The target was subunit G of the V-type proton ATPase from Sauria, possibly just one domain of it: MTSQSQGIQQLLQAEKRAKDKLEEAKKRKGKRLKQAKEEAIAEIDHYRLQREKDFRWKHSKIMGSHDNLSTKIDEETAAKIQSLTNNFHKNRENVLGNLLGKVYDINPDIHPNYTYTI

The starting design was a minibinder of 92 residues: MDEELERMADRIAKLMAQLQRAKSRREQRRVLRELLAALDEALEYLDALADDDDDDEDEIEAAKAFFEQFKTGFEEIAEQLEEAERRRRHHH

Folding the sequences together gives this model.
């Protein structure tokens, strides 16, 4: 039995433990950033929902009609789909281009928001 | 590697266009379900990429945040469509 061999094994074990702790710290940092973003999105959504409930309650008390609510949902849904779609097209090349190692700083000459449906 | 992410983004864009053209609530729900699954697939790909490549961590996190905002937005739309359908069918 060599005590030098046991000392080298203890150093290798300590190095492994330090590497494992560093990797855990990186994962915890990534989880905290993701959680903070999700909490911010949820807080904005909760605020929007509360405002819509208050507006709908006041209108229901005065007007007492549910037919306009169904039509309003369809209009809001279509507008939200359009907004998300436009946002996706507008920003996908910058975000994915940075990841792919390409910088896309110049907008095309063609207006992406200008569409004619024939 | 990164070609796959472009293919996922193209699929998502096609599903968004299908959602805009959907003429029935059944088609809207089907396309939304496929769209949310495609967004989840892109997020899973980026999670796997982040575990293997520490050098691009900031760019990967930005891409994850990009896809996550659309997942949240289309989840809200799916809930709005289910609420509207329950009110029309009087399911309480």
């Amino acid at each position: 039995m060599t005590s030098q061999s046991q000392g080298i094994q203890q150093l290798l074990q300590a190095e492994k433990r330090a590497k494992d702790k560093l990797e855990e710290a990186k994962k915890r940092k990534g989880k905290r950033l993701k959680q903070a973003k999700e909490e911010a999105i949820a807080e904005i959504d909760h605020y929007r929902l509360q405002r819509e409930k208050d507006f709908r309650w006041k209108h229901s008390k005065i007007m007492g009609s549910h037919d306009n609510l169904s039509t309003k949902i369809d209009e809001e849904t279509a507008a939200k789909i359009q907004s998300l779609t436009n946002n996706f097209h507008k920003n996908r090349e910058n975000v994915l281009g940075n990841l792919l190692g390409k910088v896309y700083d110049i907008n095309p000459d063609i207006h992406p928001n200008y569409t004619y449906t024939i | 590697m990164d070609e796959e992410l472009e293919r996922m983004a193209d699929r998502i864009a096609k599903l968004m266009a299908q959602l805009q053209r959907a003429k029935s609530r059944r088609e809207q729900r089907r396309v939304l379900r496929e769209l949310l699954a495609a967004l989840d697939e892109a997020l899973e790909y980026l999670d796997a990429l982040a575990d293997d490549d520490d050098d691009d961590e900031d760019e990967i996190e930005a891409a994850k945040a990009f896809f996550e905002q659309f997942k949240t937005g289309f989840e809200e739309i799916a809930e709005q469509l289910e609420e509207a359908e329950r009110r029309r069918r009087h399911h309480h």

The site lay along a largely helical stretch of the target, from S70 to L100. Target residues I81, L84, F88, V95, L96, L99 and L100 offered nonpolar surface, with the charges of D74, K80 and R92 close by. The binder's first helix laid I12, A13 and M16 against target F88, and its third helix met the same ring with F66, F67 and F70. Salt bridges joined binder E6 and D10 to target R92, binder R25 to target D74, and binder E76 to target K80. All structures and outcomes described here came from computational prediction, and none was confirmed by experiment.

The first candidate carried I77V and Q80M, both in the third helix, and was a better predicted binder than the starting design. Valine, one carbon smaller than isoleucine, kept the packing against target K80 and I81. Glutamine had only grazed target T77, whereas methionine lay against both T77 and E76 of the target. A flexible nonpolar chain may have suited the carbon atoms of those residues better than an amide, although the two mutations were not tested apart. Both were carried forward.

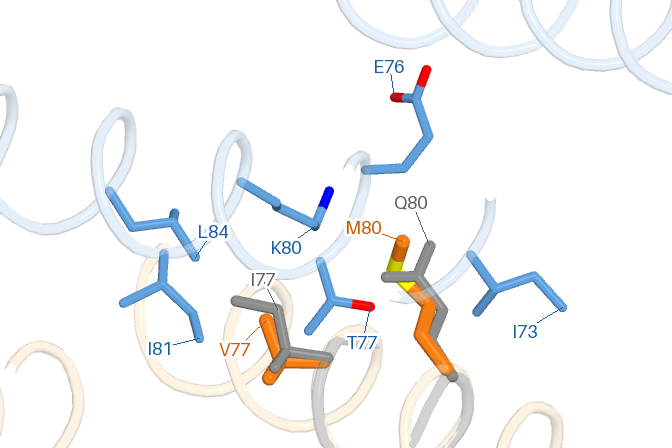
I77V and Q80M near target E76, T77, K80 and I81, with the old binder laid onto the new pose, old side chains gray, new ones orange and target residues blue. The close-ups each come from a single predicted structure, whose polar contacts are dashed; only those that persist from model to model count as bonds in the text.

With M16I in the first helix and Q69N in the third, predicted binding stayed about level with the best design so far. Isoleucine covered target T85 and F88 as methionine had. Asparagine gave up a faint contact with target N87, packed against target Y47 and R48, and hydrogen-bonded to target R51. Meanwhile binder A13 and F67 lost contact with target F88, which may have offset the gains. Neither mutation was kept.

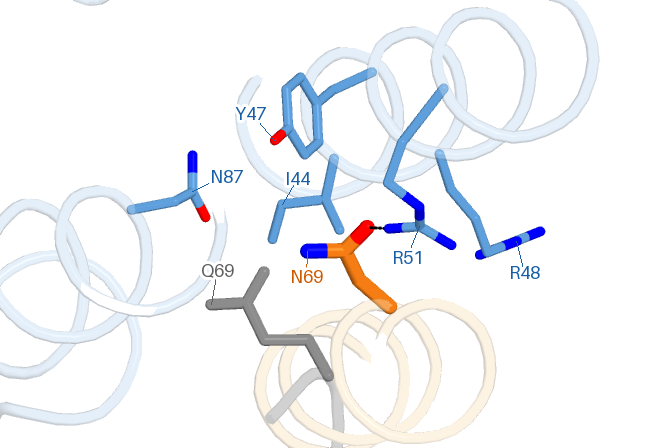
Q69N with target I44, Y47, R48, R51 and N87.

A17D in the first helix and E68L in the third gave a candidate that was expected to be a stronger binder. The alanine had made no lasting contact, but aspartate formed a hydrogen bond with target H89, a natural pairing of carboxylate and imidazole. Position 68 had no stable target contact with either side chain. The new bond was the visible explanation, though an indirect effect of the leucine could not be excluded. This became the best design so far.

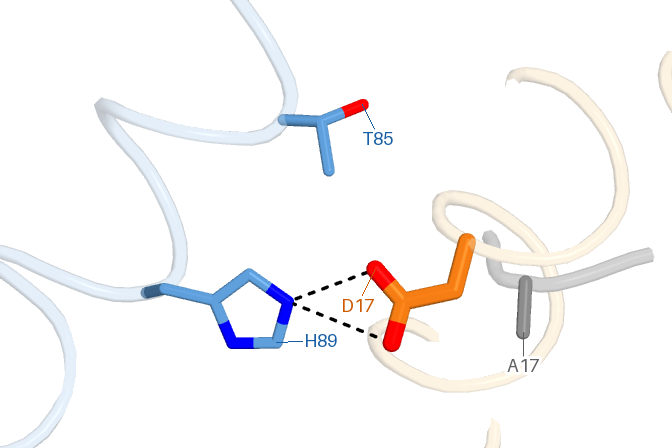
A17D with target T85 and H89.

The combination of A50G in the second helix and H92N at the binder's tail left predicted binding essentially unchanged. Neither position engaged the target consistently before or after, and the pair was set aside.

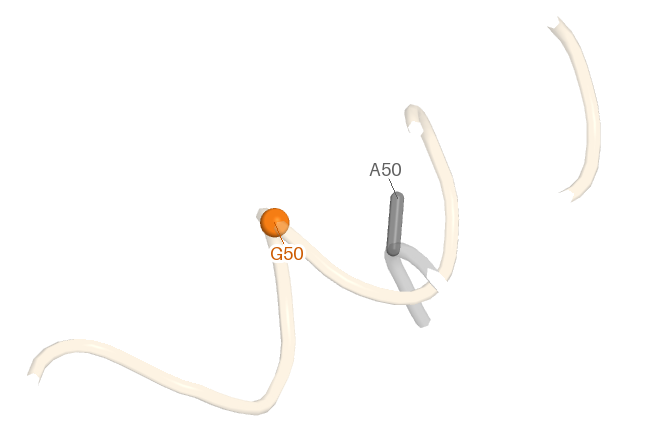
A50G, with no target residue near enough to be drawn.

A candidate with F67W and M80K in the third helix was a far poorer predicted binder. Tryptophan still met target F88 and L96, but the lysine only brushed target I73, E76 and T77, where methionine had packed against the latter two. The binder also shifted on the target. The larger ring may have fitted badly, or the charged lysine may have been a poor substitute for nonpolar packing, even with a glutamate nearby. Their effects could not be separated, and both were discarded.

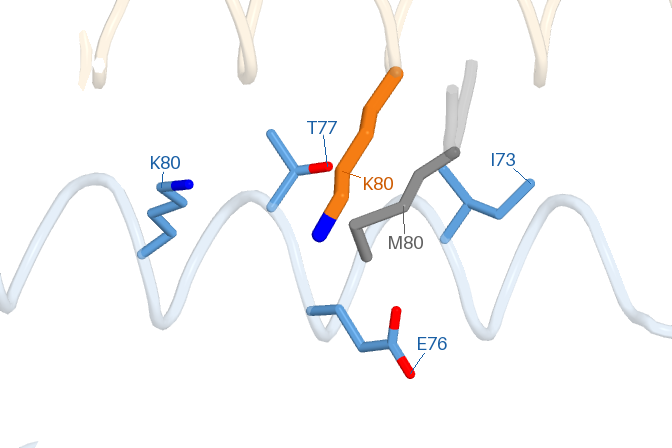
M80K with target I73, E76, T77 and K80.

A65T and R88Y, also in the third helix, made little difference to predicted binding. Threonine lost the alanine's marginal contact with target I44. Tyrosine could not reproduce the arginine's salt bridge to target D74 and merely skimmed target S70, suggesting that this charge pair contributed little. The best design so far was retained.

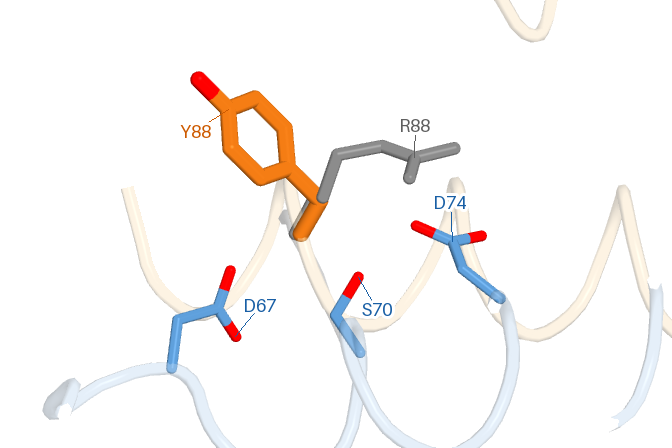
R88Y with target D67, S70 and D74.

Three mutations came together next, M1S, D52Q and R87I, and the result was expected to be a stronger binder. Position 1, at the start of the chain, and position 52, in the second helix, had no persistent target contact in either form. In the third helix, arginine had rested on target L69 alone, while isoleucine spread over target H66, L69 and S70. Binder F74 also gained contact with target I81. A compact hydrophobic group plausibly suited the leucine and its neighbours, but no candidate isolated that change. All three mutations passed into the best design so far.

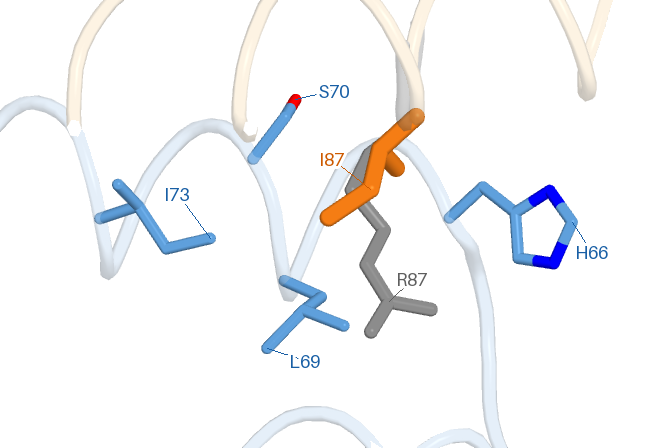
R87I with target H66, L69, S70 and I73, the old binder overlaid on the new pose.

The candidate bearing E6D and E76L was predicted to bind about as well as the best design so far. In the first helix, aspartate preserved the contacts with target R92 and L100 and added a salt bridge to target K102. In the third, the glutamate had been packing against target R51 and K80 and pairing with the charge of R51, and leucine exchanged all this for packing against target Y47. Gains and losses may have balanced, and neither mutation was adopted.

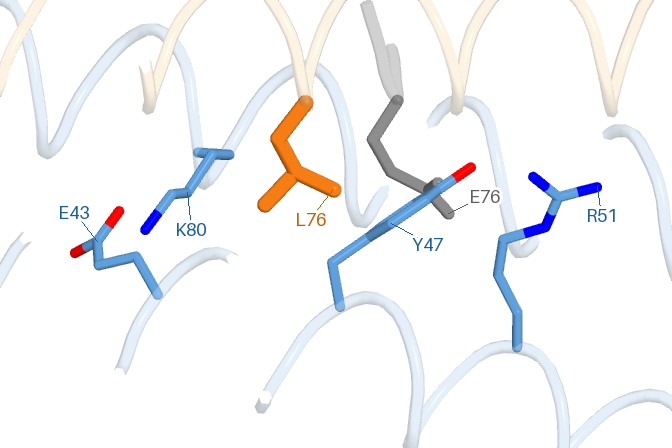
E76L with target E43, Y47, R51 and K80.

Pairing L19V with H92N brought no clear change in expected strength. The smaller valine still reached target I81 from the first helix, and the tail remained free. Binder Q20 moved from target Q82 toward I81, and the salt bridge between binder E6 and target R92 lapsed without evident cost. The pair was not taken forward.

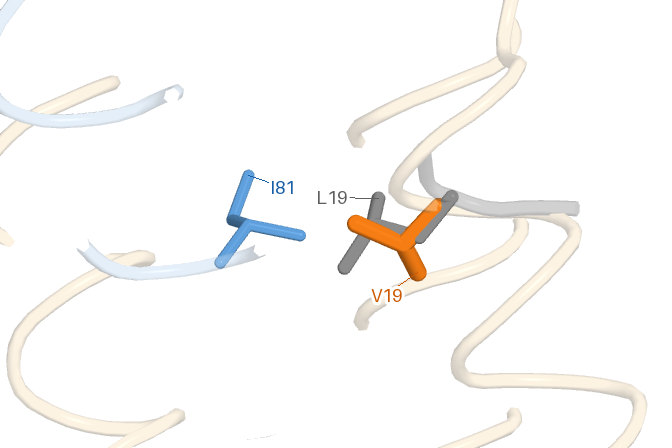
L19V beside target I81.

Q28K, again with H92N, produced neither a better nor a poorer predicted binder. From the second helix, lysine reached target I81, presumably with its hydrocarbon stem, where glutamine had made no regular contact. The tail still had no partner. New hydrogen bonds from binder R25 and A84 to target S70 came with losses elsewhere, including binder E6's bridge to target R92. Both mutations were dropped.

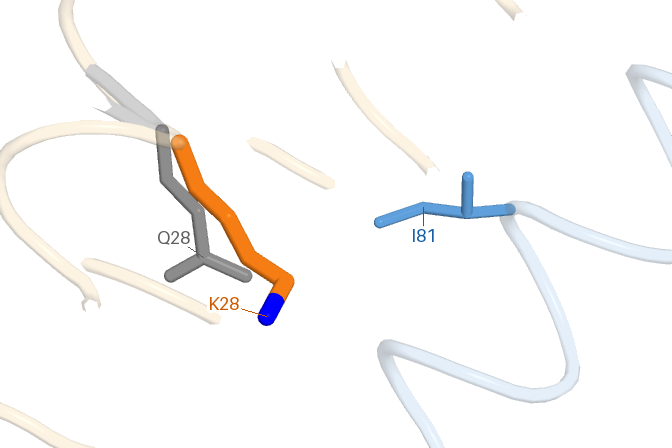
Q28K beside target I81, with the old binder superimposed on the new pose.

When L19V, Q69N and H92N were combined, the predicted strength was again much the same. Valine held on to target I81, and the tail stayed unengaged. Asparagine at 69 left the glutamine's contacts with target E43 and I44 to pack against target Y47 and R48 and hydrogen-bond to target R51. Since the other two mutations had already been neutral together, these new bonds apparently offered no net advantage. None was retained.

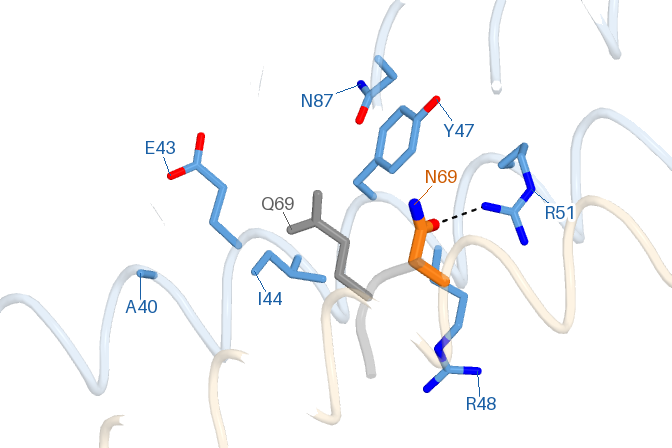
Q69N among target E43, I44, Y47, R48 and R51.

Two charge reversals, D17R and E76K, yielded a comparable predicted binder. Arginine lost the hydrogen bond to target H89 and only grazed that ring. Lysine lost the salt bridge to target R51, as like charges would suggest, but still lay against target K80. The contacts did not explain this tolerance, which cast doubt on the hydrogen bond as the source of the earlier gain. The acidic residues stayed in place.

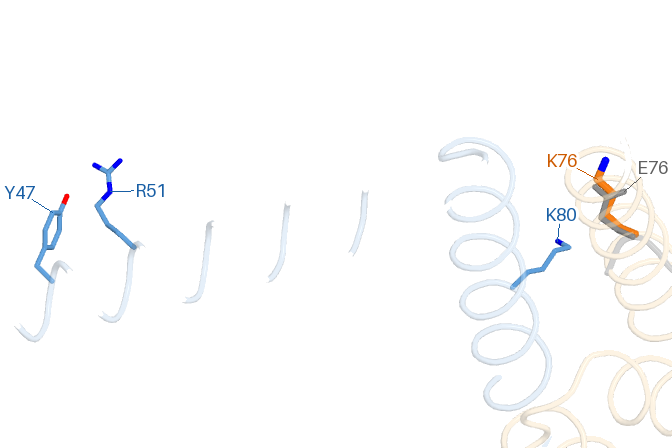
E76K with target Y47, R51 and K80.

Q20A, E61A and H92N together had little effect on expected binding. In the first helix, alanine gave up the glutamine's packing on target Q82 and T85, keeping only faint contact with target I81 and Q82. In the third, alanine at 61 settled against target L33, where glutamate had just brushed target K37. The tail made no contact. A new salt bridge from binder D58 to target R32 may have helped offset the losses, and the candidate was passed over.

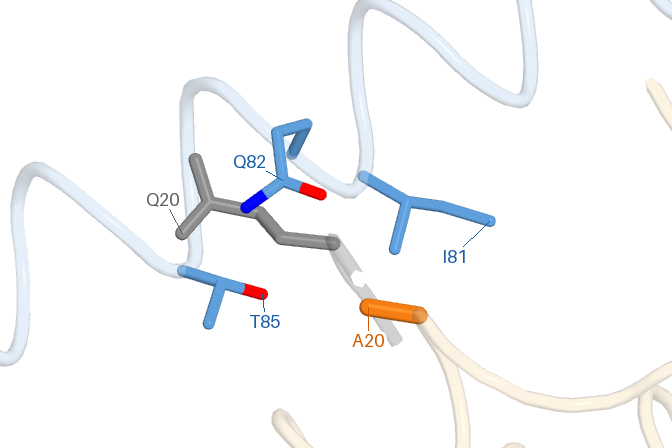
Q20A with target I81, Q82 and T85.

The third-helix mutations G73A and E83A were likewise predicted to leave binding about the same. The added methyl group at 73 packed against target L84, which glycine had scarcely reached, while shortening 83 removed its contact with target I73. Binder F74 also lost target I81. Packing seemed to have been traded rather than added, and neither change was kept.

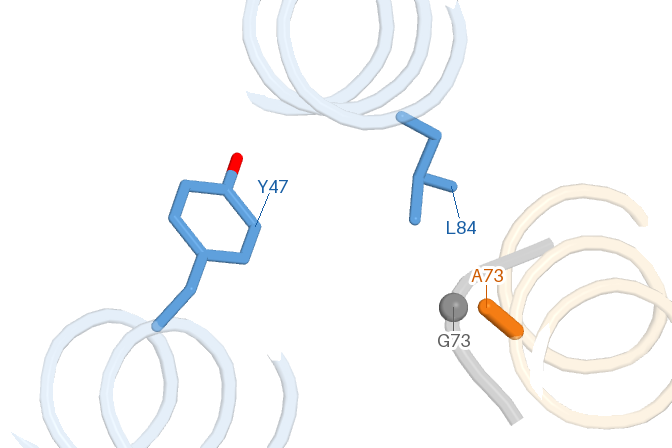
G73A with target Y47 and L84.

With F74L and E79H in the same helix, the candidate was expected to be a weaker binder. Phenylalanine had spanned target I81 and L84, but leucine reached only L84. Histidine formed a hydrogen bond to target R51, which glutamate had barely approached. Reduced nonpolar coverage was a plausible cause, but the I81 contact had also disappeared in neutral candidates, and removing a negative charge near the arginine might have mattered. Both mutations were rejected.

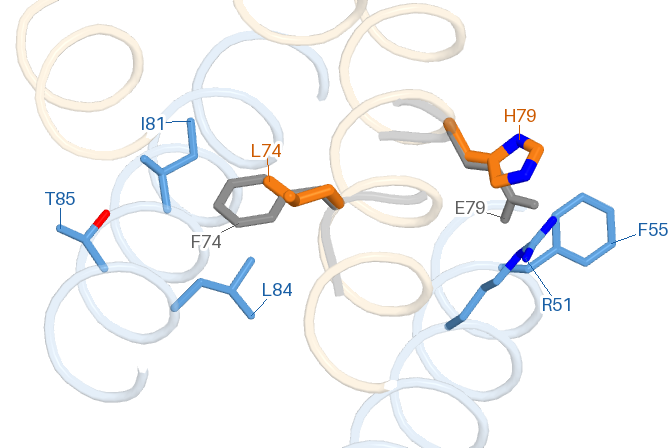
F74L and E79H with target R51, F55, I81, L84 and T85.

A65D with E76Q gave a predicted binder of similar strength. Aspartate lost the alanine's light contacts with target A40 and I44. Glutamine gave up the salt bridge to target R51 but packed against and hydrogen-bonded to target K80. Like leucine and lysine before it, it suggested that binder position 76 did not need a negative charge. The best design so far stood.

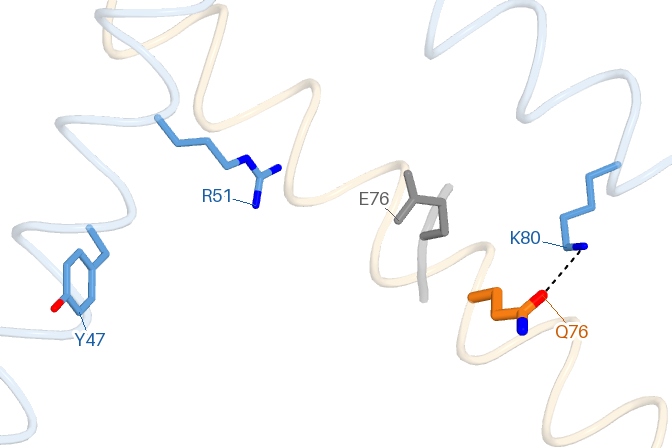
E76Q with target Y47, R51 and K80.

The conservative pair I12V and I87L hardly altered predicted binding. Valine maintained the first helix's contact with target F88, and leucine still covered target L69 and S70, though no longer H66. Either branched hydrophobic side chain seemed adequate at each position, and the isoleucines were left in place.

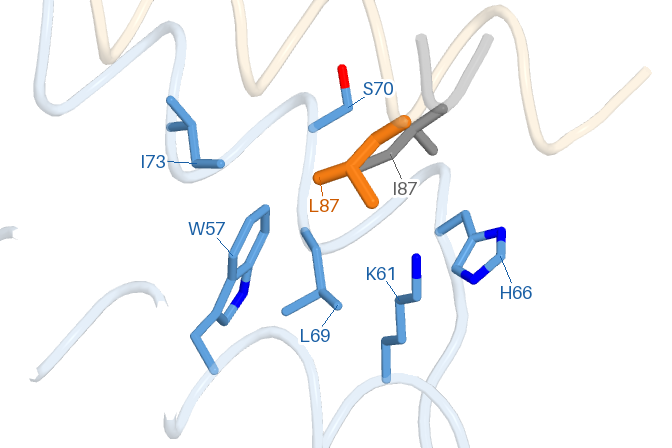
I87L with target H66, L69, S70 and I73.

Q69N and F70H, neighbours in the third helix, were expected to bind about as strongly as the best design so far. Asparagine this time lay against target A40 and I44 instead of E43 and I44. Histidine preserved the phenylalanine's packing on target L84, N87 and F88, and added hydrogen bonds to N87 and to the backbone of L84 and F88. Those bonds may have repaid the cost of burying a more polar ring. The mutations were not adopted.

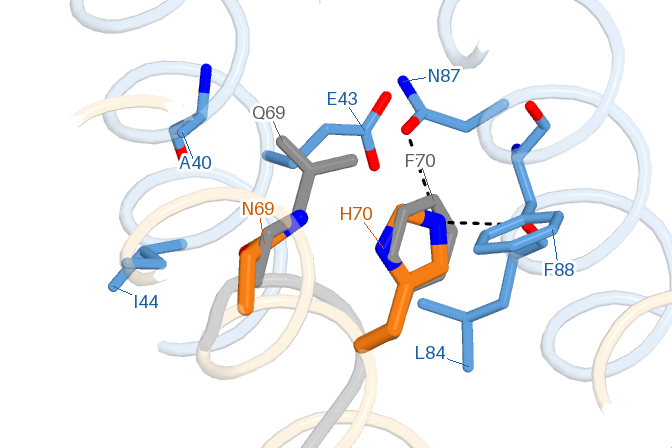
F70H and Q69N with target A40, E43, I44, L84, N87 and F88.

The best design overall carried M1S, A17D, D52Q, E68L, I77V, Q80M and R87I. It was a far better predicted binder than the starting design, and its interface was modelled with confidence.

Its sequence was: SDEELERMADRIAKLMDQLQRAKSRREQRRVLRELLAALDEALEYLDALADQDDDDEDEIEAAKAFFLQFKTGFEEVAEMLEEAERIRRHHH

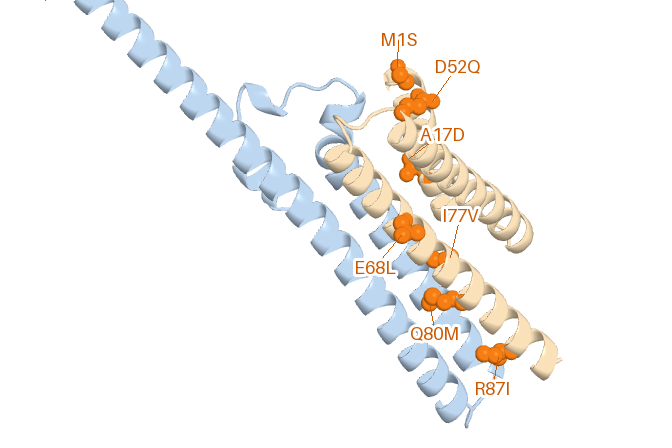
The whole final complex, with the target pale blue, the binder pale orange and side chains that differ from the start shown as orange spheres.

The predictions favored a binder that covered the target's nonpolar stripe from L69 to L100. Around target F88, this meant aliphatic side chains at binder positions 12, 13 and 16 and rings at 66, 67 and 70, with histidine tolerated at 70. Target I81 and L84 were covered by binder L19, F74 and V77. Farther along, the favored designs placed methionine at binder position 80 against target E76 and T77, and a branched hydrophobic residue at 87 against target L69 and S70. Each of those two changes arrived with other mutations, so their individual value remained an inference.

Polar contacts appeared more negotiable. The best design paired binder D17 with target H89, binder E6 and D10 with target R92, and binder R25 and R88 with target D74, yet the bonds from binder positions 6, 17, 76 and 88 could each be lost with little predicted cost. Extra hydrogen bonds to target R51 brought no net gain. The combinations the predictions disfavored were tryptophan at binder position 67 with lysine at 80, by a wide margin, and leucine at 74 with histidine at 79. The cautious choice was therefore to keep the phenylalanines at 67 and 74 and to leave position 80 nonpolar.